# Reshaping a minibinder for 4-hydroxybenzoyl-CoA thioesterase

The starting design is a 90-residue minibinder that lays two helices and the acidic loop between them against a 4-hydroxybenzoyl-CoA thioesterase from Planctomycetota. Nothing here is measured: structures and outcomes alike are computed predictions.

Target sequence: MNHRFHTTKRVEFSDTDMAGIVHFSNYFRYMEIAEHDFFRSLGLSVVMDHEGNTISWPRVKCSFEYKQPIRFEQIIDIYIDIEHIGKKSLKYVAYLKHNEQIMAIGHSTIVCCSYDKDGLKSIEIPQHFRECFSQ

Starting binder: GTEPIEEFKKALQEAEEEAEEIISDEKDKELIKEIVKQALQMLNIIKDFLNDDDDDDDFDDDDEEEVIEFAQDYFDEAVEEIREIIKRNQ

The predicted pose of the binder on its target:
Amino acid sequence: MNHRFHTTKRVEFSDTDMAGIVHFSNYFRYMEIAEHDFFRSLGLSVVMDHEGNTISWPRVKCSFEYKQPIRFEQIIDIYIDIEHIGKKSLKYVAYLKHNEQIMAIGHSTIVCCSYDKDGLKSIEIPQHFRECFSQ
Amino acid sequence: GTEPIEEFKKALQEAEEEAEEIISDEKDKELIKEIVKQALQMLNIIKDFLNDDDDDDDFDDDDEEEVIEFAQDYFDEAVEEIREIIKRNQ
């Protein structure tokens, strides 16, 4: 199966408990790292100026299915696929793999927001971003 | 649908009111204001997301429950930060 995006992460000692197993809270951090790398691969950033406004992507939903423990020194392959491009939101799945085995599956929904004088507001995904996601 | 969201707002306001009674340090006052501001902005984004009936969005009851659970954790952390600031001022 071809995935939309791929990056890697080496498990650091600070990510693990005394048994050398990654604490589940770091799975969300790994997905976030991959999300940032994905945006960068498109020439974007999760926080950037666009047409005079600062665009950001607050997360409104995330969950994980834990399959197998991830351990210190493993190099995790992280794959991202877009599940849905909504009017204002992006829904994606992240597969955390090691040696071709699925270790965890993360689901996330992020919302396109603009920051201006009135504060942070959800907005329609600008066409430039939509074109990048649709490639 | 959004009834739990109003409970999150109430809990945040109660923590802020407690902080206003106790805290005199100006840096901690500004930190409280920022925590509350960010939490209220996130509240509005979540409310807008839950109320969006756009045909392009695939949204069901399980998704709503997961969003509300995620929001609960977010607001609990915000309230906890405020209460930790209160504790160091006592």

On binder helix 2, Q41, M42, I45 and F49 cover a largely nonpolar patch of target residues P58, V60, T109, V111, C113 and L120. The loop's D54 and D56 reach target K87 and H84. On helix 3, D63, E66 and V67 surround target K61, while F70 lies along target R59 to C62. Each round makes replacements in the baseline, the best binder so far.

## D48N+F49L

Does the D48N+F49L variant hold onto the target as well as the starting design?

No, it is predicted to hold on less well. Leucine keeps F49's contacts with target V60 and V111 but misses T109, suggesting that the ring covers this surface better. Binder position 48 only grazes target S122 either way. Binder Q41 and M42 also lose their packing.

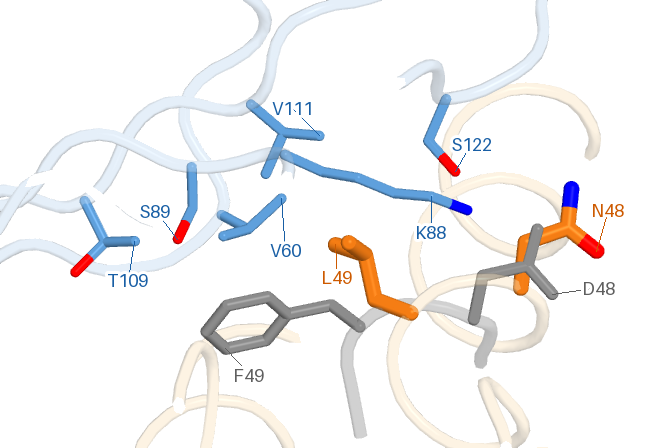
D48N+F49L near target V60, T109, V111 and S122, with old side chains gray, new ones orange and target residues blue. Dashes in these pictures mark polar contacts in a single prediction; the discussion ignores those that don't recur across predictions.

## D48I+D57W

Could D48I+D57W boost binding?

No, predicted binding falls sharply, and the binder cannot be placed reliably. D48 only brushes target S122, and D57 skims target H84, G86, K87 and S89, so these contacts explain little. Bulky hydrophobic groups may suit such polar surroundings poorly.

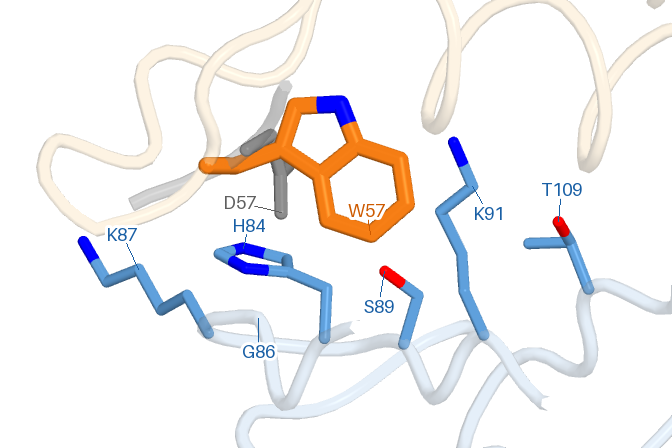
D57W with target H84, G86, K87 and S89.

## I45W+I46M

Does the I45W+I46M variant lose or gain affinity relative to the baseline?

It loses a great deal of predicted affinity, leaving no dependable bound arrangement. I45 nestles against target V111, C113 and L120, where tryptophan may be too large. Replacing I46, which lightly meets target V60, could also contribute.

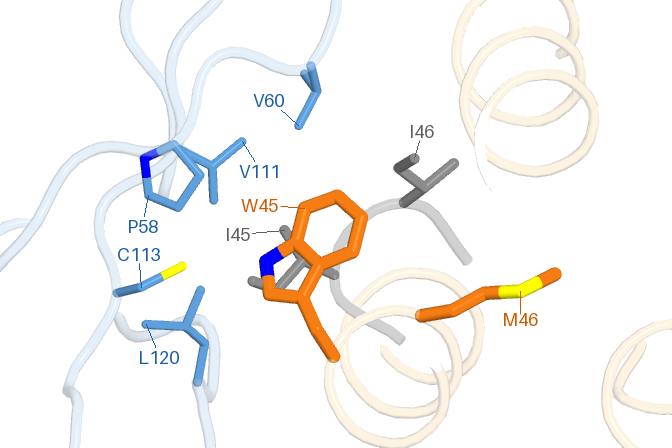
I45W+I46M with target V60, V111, C113 and L120.

## K37R+D54S

Does binding get worse or better with K37R+D54S?

Worse, the prediction says. R37 gives up a faint contact with target Y115, and S54 lets go of target K87, plausibly because serine lacks the charge that attracts lysine. New packing elsewhere, including binder I46 against target V60, does not compensate.

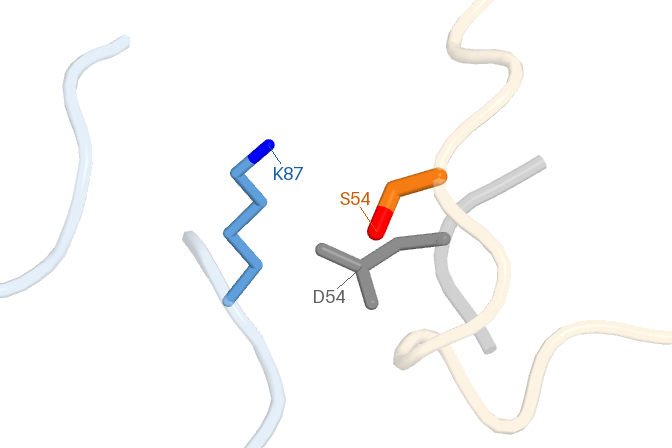
D54S with target K87.

## K37F+E66A

What is the predicted effect of K37F+E66A on binding?

Negative, and strongly so, with no trustworthy placement of the binder. Alanine cannot make E66's salt bridge to target K61, while phenylalanine replaces a lysine that hardly reaches target Y115. Either replacement, or both, could be responsible.

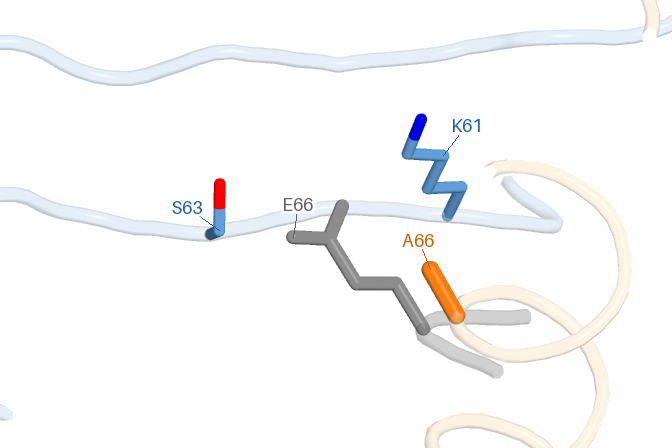
E66A with target K61 and S63.

## D58W+E66K

Can the D58W+E66K variant out-bind the baseline?

No, the prediction is roughly a tie, so the starting design stays. Where D58 grazes target H84 and K91, W58 rests against both and hydrogen-bonds to H84. K66 lies against target K61 and S63 without the old salt bridge. Gains and losses may cancel, or that bridge may matter little.

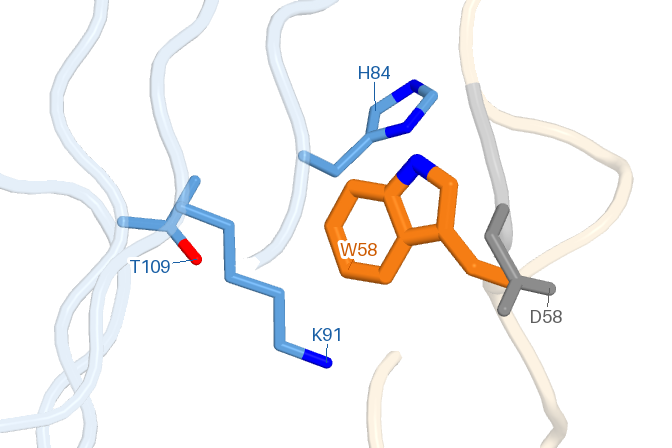
D58W with target H84, K91 and T109.

## F70T+E84A

Does the F70T+E84A variant still hold onto the target as well as before?

Yes, and it is predicted to hold far better, becoming the new baseline. F70 spreads across target R59 to C62, whereas the compact T70 sits against V60 and hydrogen-bonds to its backbone. A hydroxyl may suit this strand's polar backbone better than a ring does. Binder position 84 stays off the interface, making F70T the likelier cause, though it is not tested alone. Binder I46, F49 and D54 also gain contacts with target V60, S89 and H84, respectively.

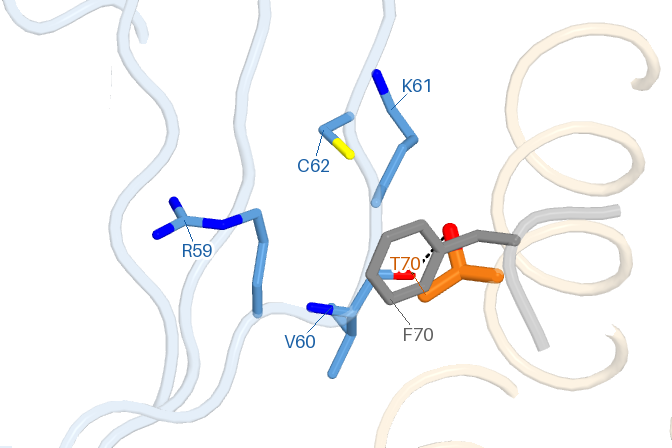
F70T with target R59, V60, K61 and C62.

## D63N+Y74I

Could D63N+Y74I strengthen binding further?

No, it is expected to weaken binding greatly. Neutral N63 loses the salt bridge and nearly all contact with target K61. I74 lacks tyrosine's hydrogen bond to the backbone of target R59. Both links may help position helix 3, and the binder loop also loses contacts with target H84 and G86.

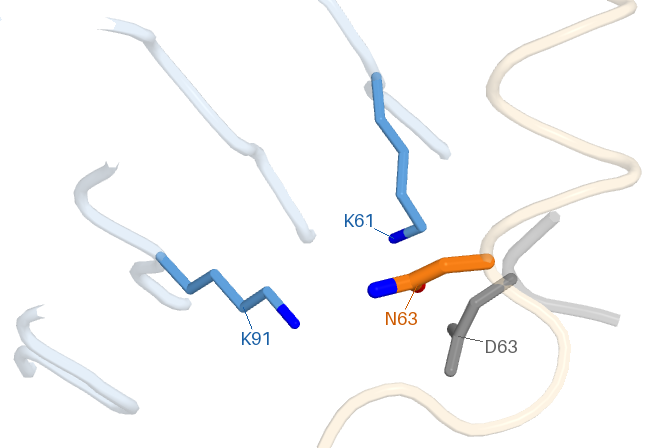
D63N with target K61 and K91.

## D48N+D56T

Is affinity lost or gained with D48N+D56T?

Predicted affinity is lost. In this baseline, D56 leans on target H84 and forms a salt bridge with K91. Uncharged T56 does neither, which probably matters more than N48 losing a glancing contact with target S122. The loop finds new links to target K87, but they do not make up the difference.

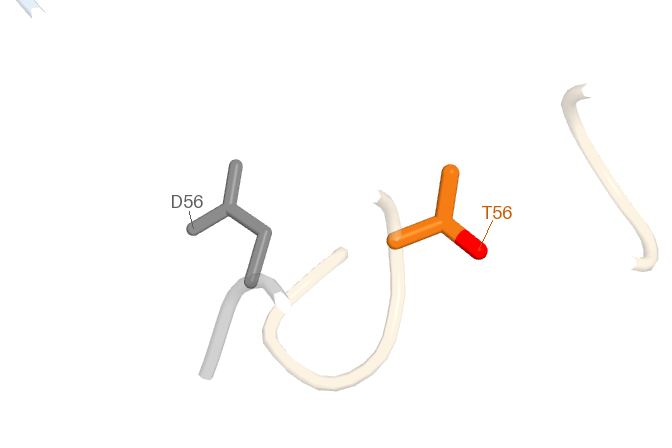
D56T, with the old binder laid onto the new pose and no target residue close enough to draw.

## D54A+V67S

Does the D54A+V67S variant bind the target more weakly or more strongly than the baseline?

More weakly, as modelled. In the baseline, D54 hydrogen-bonds to target H84, to S89 and to the backbone from K87 to S89, and alanine keeps none of this. S67 trades valine's packing against target K61 for a hydrogen bond to the V60 backbone. Binder D56 also loses its hold on target H84 and K91.

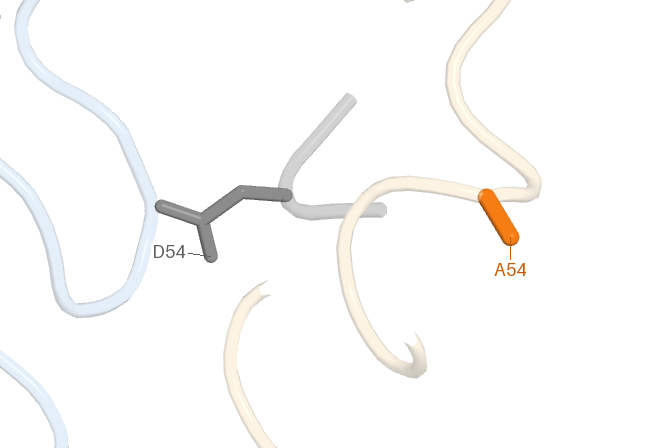
D54A, with the old binder overlaid on the new pose and no target residue within drawing range.

## F49L+D55E

How is F49L+D55E expected to affect binding?

Negatively, and by a wide margin. F49 spans target V60, S89, T109 and V111, but leucine reaches only V111. E55 loses a slight contact with target H84. The binder shifts, and its D54 parts from target H84 and G86. This second setback involving F49L suggests that the ring helps seat helix 2.

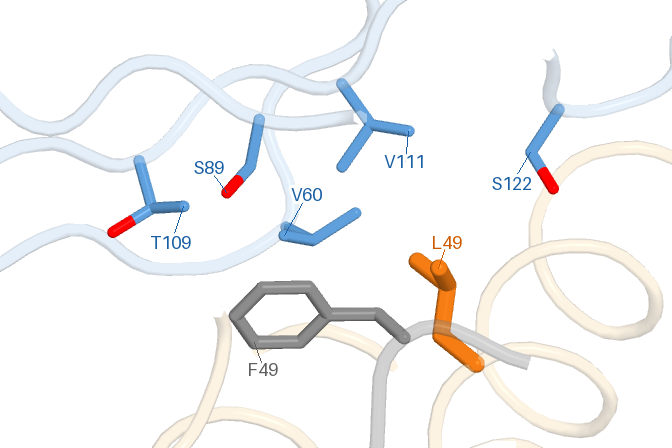
F49L with target V60, S89, T109 and V111.

## D54A+D60T

Can the D54A+D60T variant bind more tightly than the baseline?

No, it is predicted to fall short. Binder position 60 has no lasting target partner in either form, which points toward D54A. Alanine again abandons the hydrogen bonds around target K87 to S89, and binder D56 loses its salt bridge to target K91.

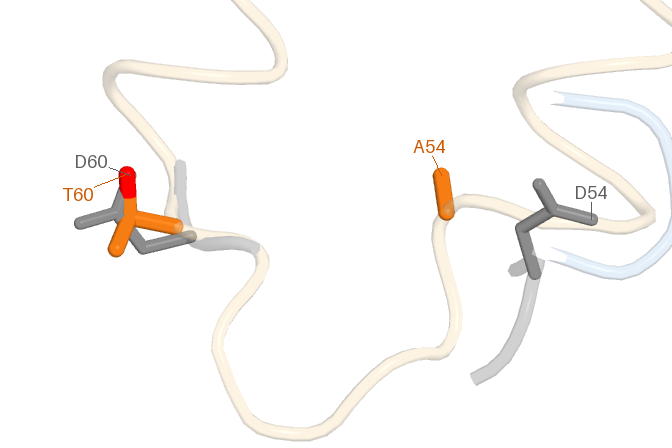
D54A+D60T, with the old binder superimposed on the new pose and no target residue near enough to show.

## K29R+Q41T

Does the K29R+Q41T variant keep its hold on the target?

Yes, its predicted hold is about the same, and the baseline is unchanged. Binder position 29 stays out of the interface. T41 rests against target L120 as glutamine does, so that contact seems not to need a long side chain.

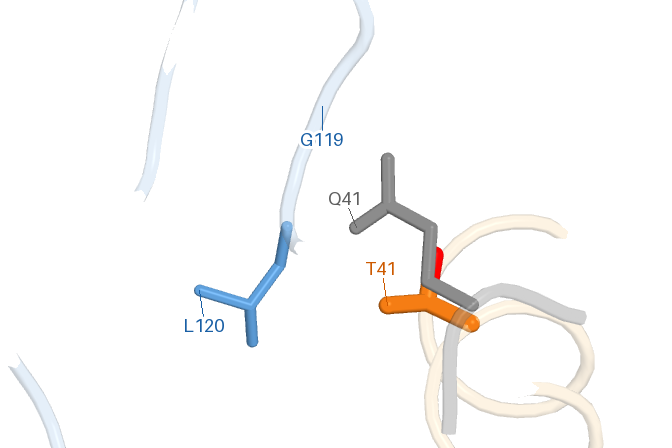
Q41T with target G119 and L120.

## M42K+Y74H

Might M42K+Y74H boost binding?

No, it reduces predicted binding. H74 preserves the hydrogen bond to the backbone of target R59, but K42 loses methionine's contact with target P58. A charge plausibly fits poorly beside that nonpolar ring. Binder F49 also slips off target S89 and V111.

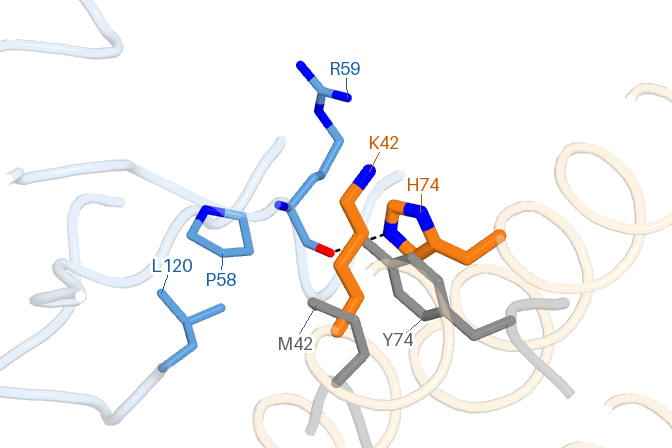
M42K+Y74H with target P58, R59 and L120.

## I45V+D54A

Does the I45V+D54A variant gain or lose affinity against the baseline?

It is computed to lose affinity. Valine retains isoleucine's contacts with target V111, C113 and L120, whereas A54 again releases target H84 and G86 to S89. The missing aspartate is the more probable cause.

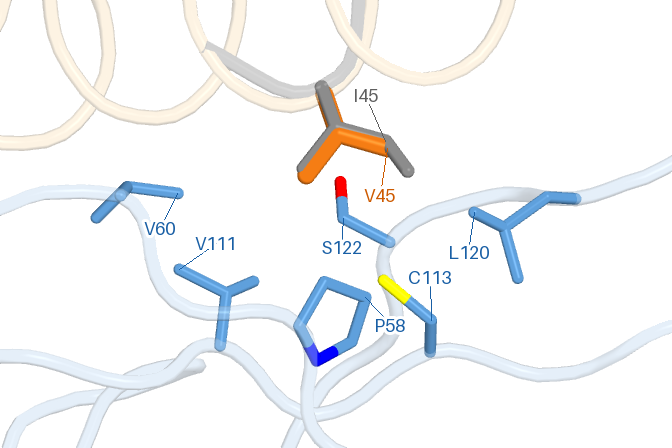
I45V with target V111, C113 and L120.

## Q41S+I45V

Is binding worse or better with Q41S+I45V?

Better, according to the prediction, and this variant becomes the baseline. S41 keeps the contact with target L120, hydrogen-bonds to its backbone and also meets G119. V45 adds target K121 to isoleucine's partners. Binder K37 now engages target K117 and D118, and binder Q38 hydrogen-bonds to target Y115. The smaller side chains may together let helix 2 settle closer, though neither can be credited alone.

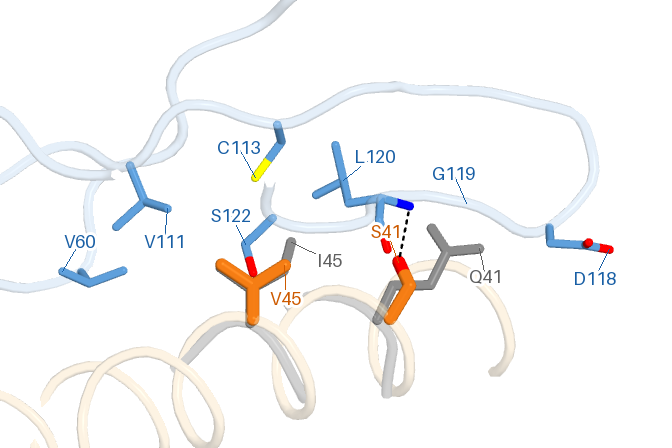
Q41S+I45V with target V111, C113, G119 and L120.

## I32V+K33R

What verdict describes the predicted effect of I32V+K33R on binding?

Neutral, so the baseline stands. Both replacements are conservative, and neither position engages the target before or after. Binder D54 loses its hydrogen bond to the backbone of target K88 at no evident cost.

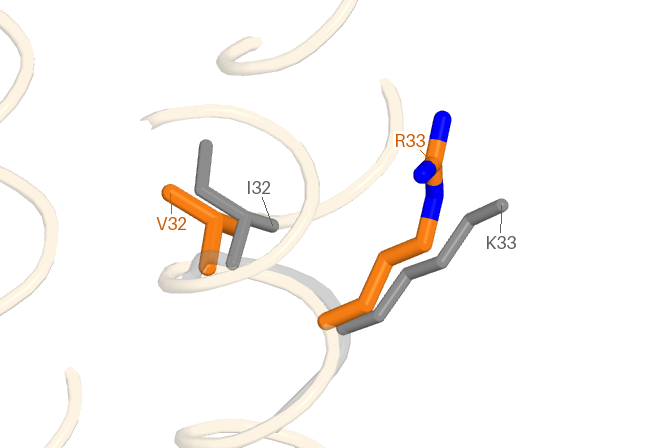
I32V+K33R, with no target residue close enough to draw.

## M42L+D52E

Can the M42L+D52E variant out-bind the baseline?

No, its modelled binding falls short. L42 still meets target P58 and L120, and E52 keeps the salt bridge to target K88, so their own contacts do not explain the result. Elsewhere, binder Q38 loses target Y115 and binder V45 loses target K121, hinting at a less snug helix 2.

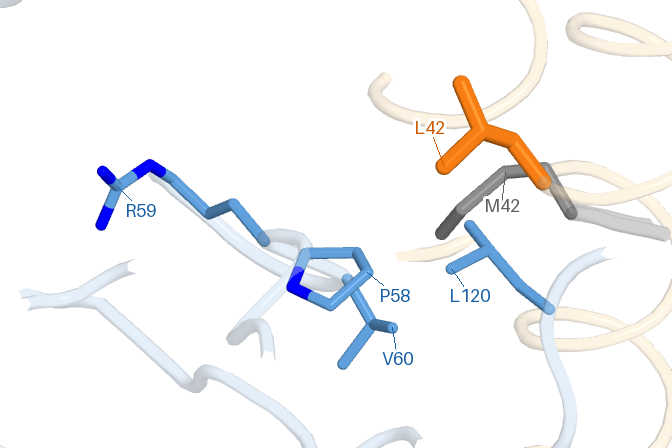
M42L with target P58, R59, V60 and L120.

## K33R+V67S

Does the K33R+V67S variant hold on as well as the baseline?

No, its predicted hold is weaker. S67 again exchanges packing against target K61 for a hydrogen bond to the V60 backbone, and binder D52 loses its salt bridge to target K88. K33R lies off the interface and is tolerated alongside I32V, so V67S is the likelier cause. A new hydrogen bond need not repay lost nonpolar contact.

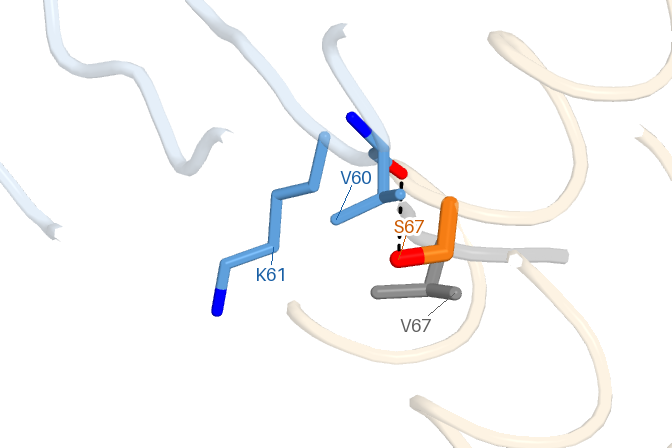
V67S with target V60 and K61.

## What does this target want from a binder?

The best design overall carries Q41S+I45V+F70T+E84A. It is predicted to bind far better than the start, with a confidently modelled interface.

Final binder: GTEPIEEFKKALQEAEEEAEEIISDEKDKELIKEIVKQALSMLNVIKDFLNDDDDDDDFDDDDEEEVIETAQDYFDEAVEEIRAIIKRNQ

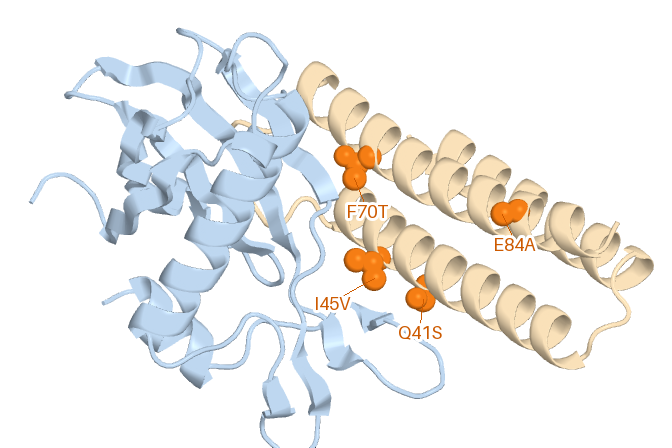
The final complex, with the target pale blue, the binder pale orange and the Q41S+I45V+F70T+E84A side chains as orange spheres.

Because replacements come in pairs, preferences at single positions are inferences. On binder helix 2, the predictions favor nonpolar side chains sized to the surface: aromatic F49 over target V60 and V111, M42 against target P58, and compact V45 beside target C113 and L120. Small, polar S41 complements them by bonding to the L120 backbone.

In the binder loop, they favor aspartates facing the target's lysine-rich stretch, with D54 hydrogen-bonding around target K88 and S89, and D56 pairing with target K91. On helix 3, they favor acidic D63 and nonpolar V67 against target K61, plus hydrogen-bonding T70 and Y74 along the backbone of target V60 and R59.

The predictions argue against shrinking binder F49, adding bulk at 45 and 46, charging 42, putting serine at 67, placing large hydrophobic groups at 48 and 57, or removing the carboxylates at 54, 56 and 63.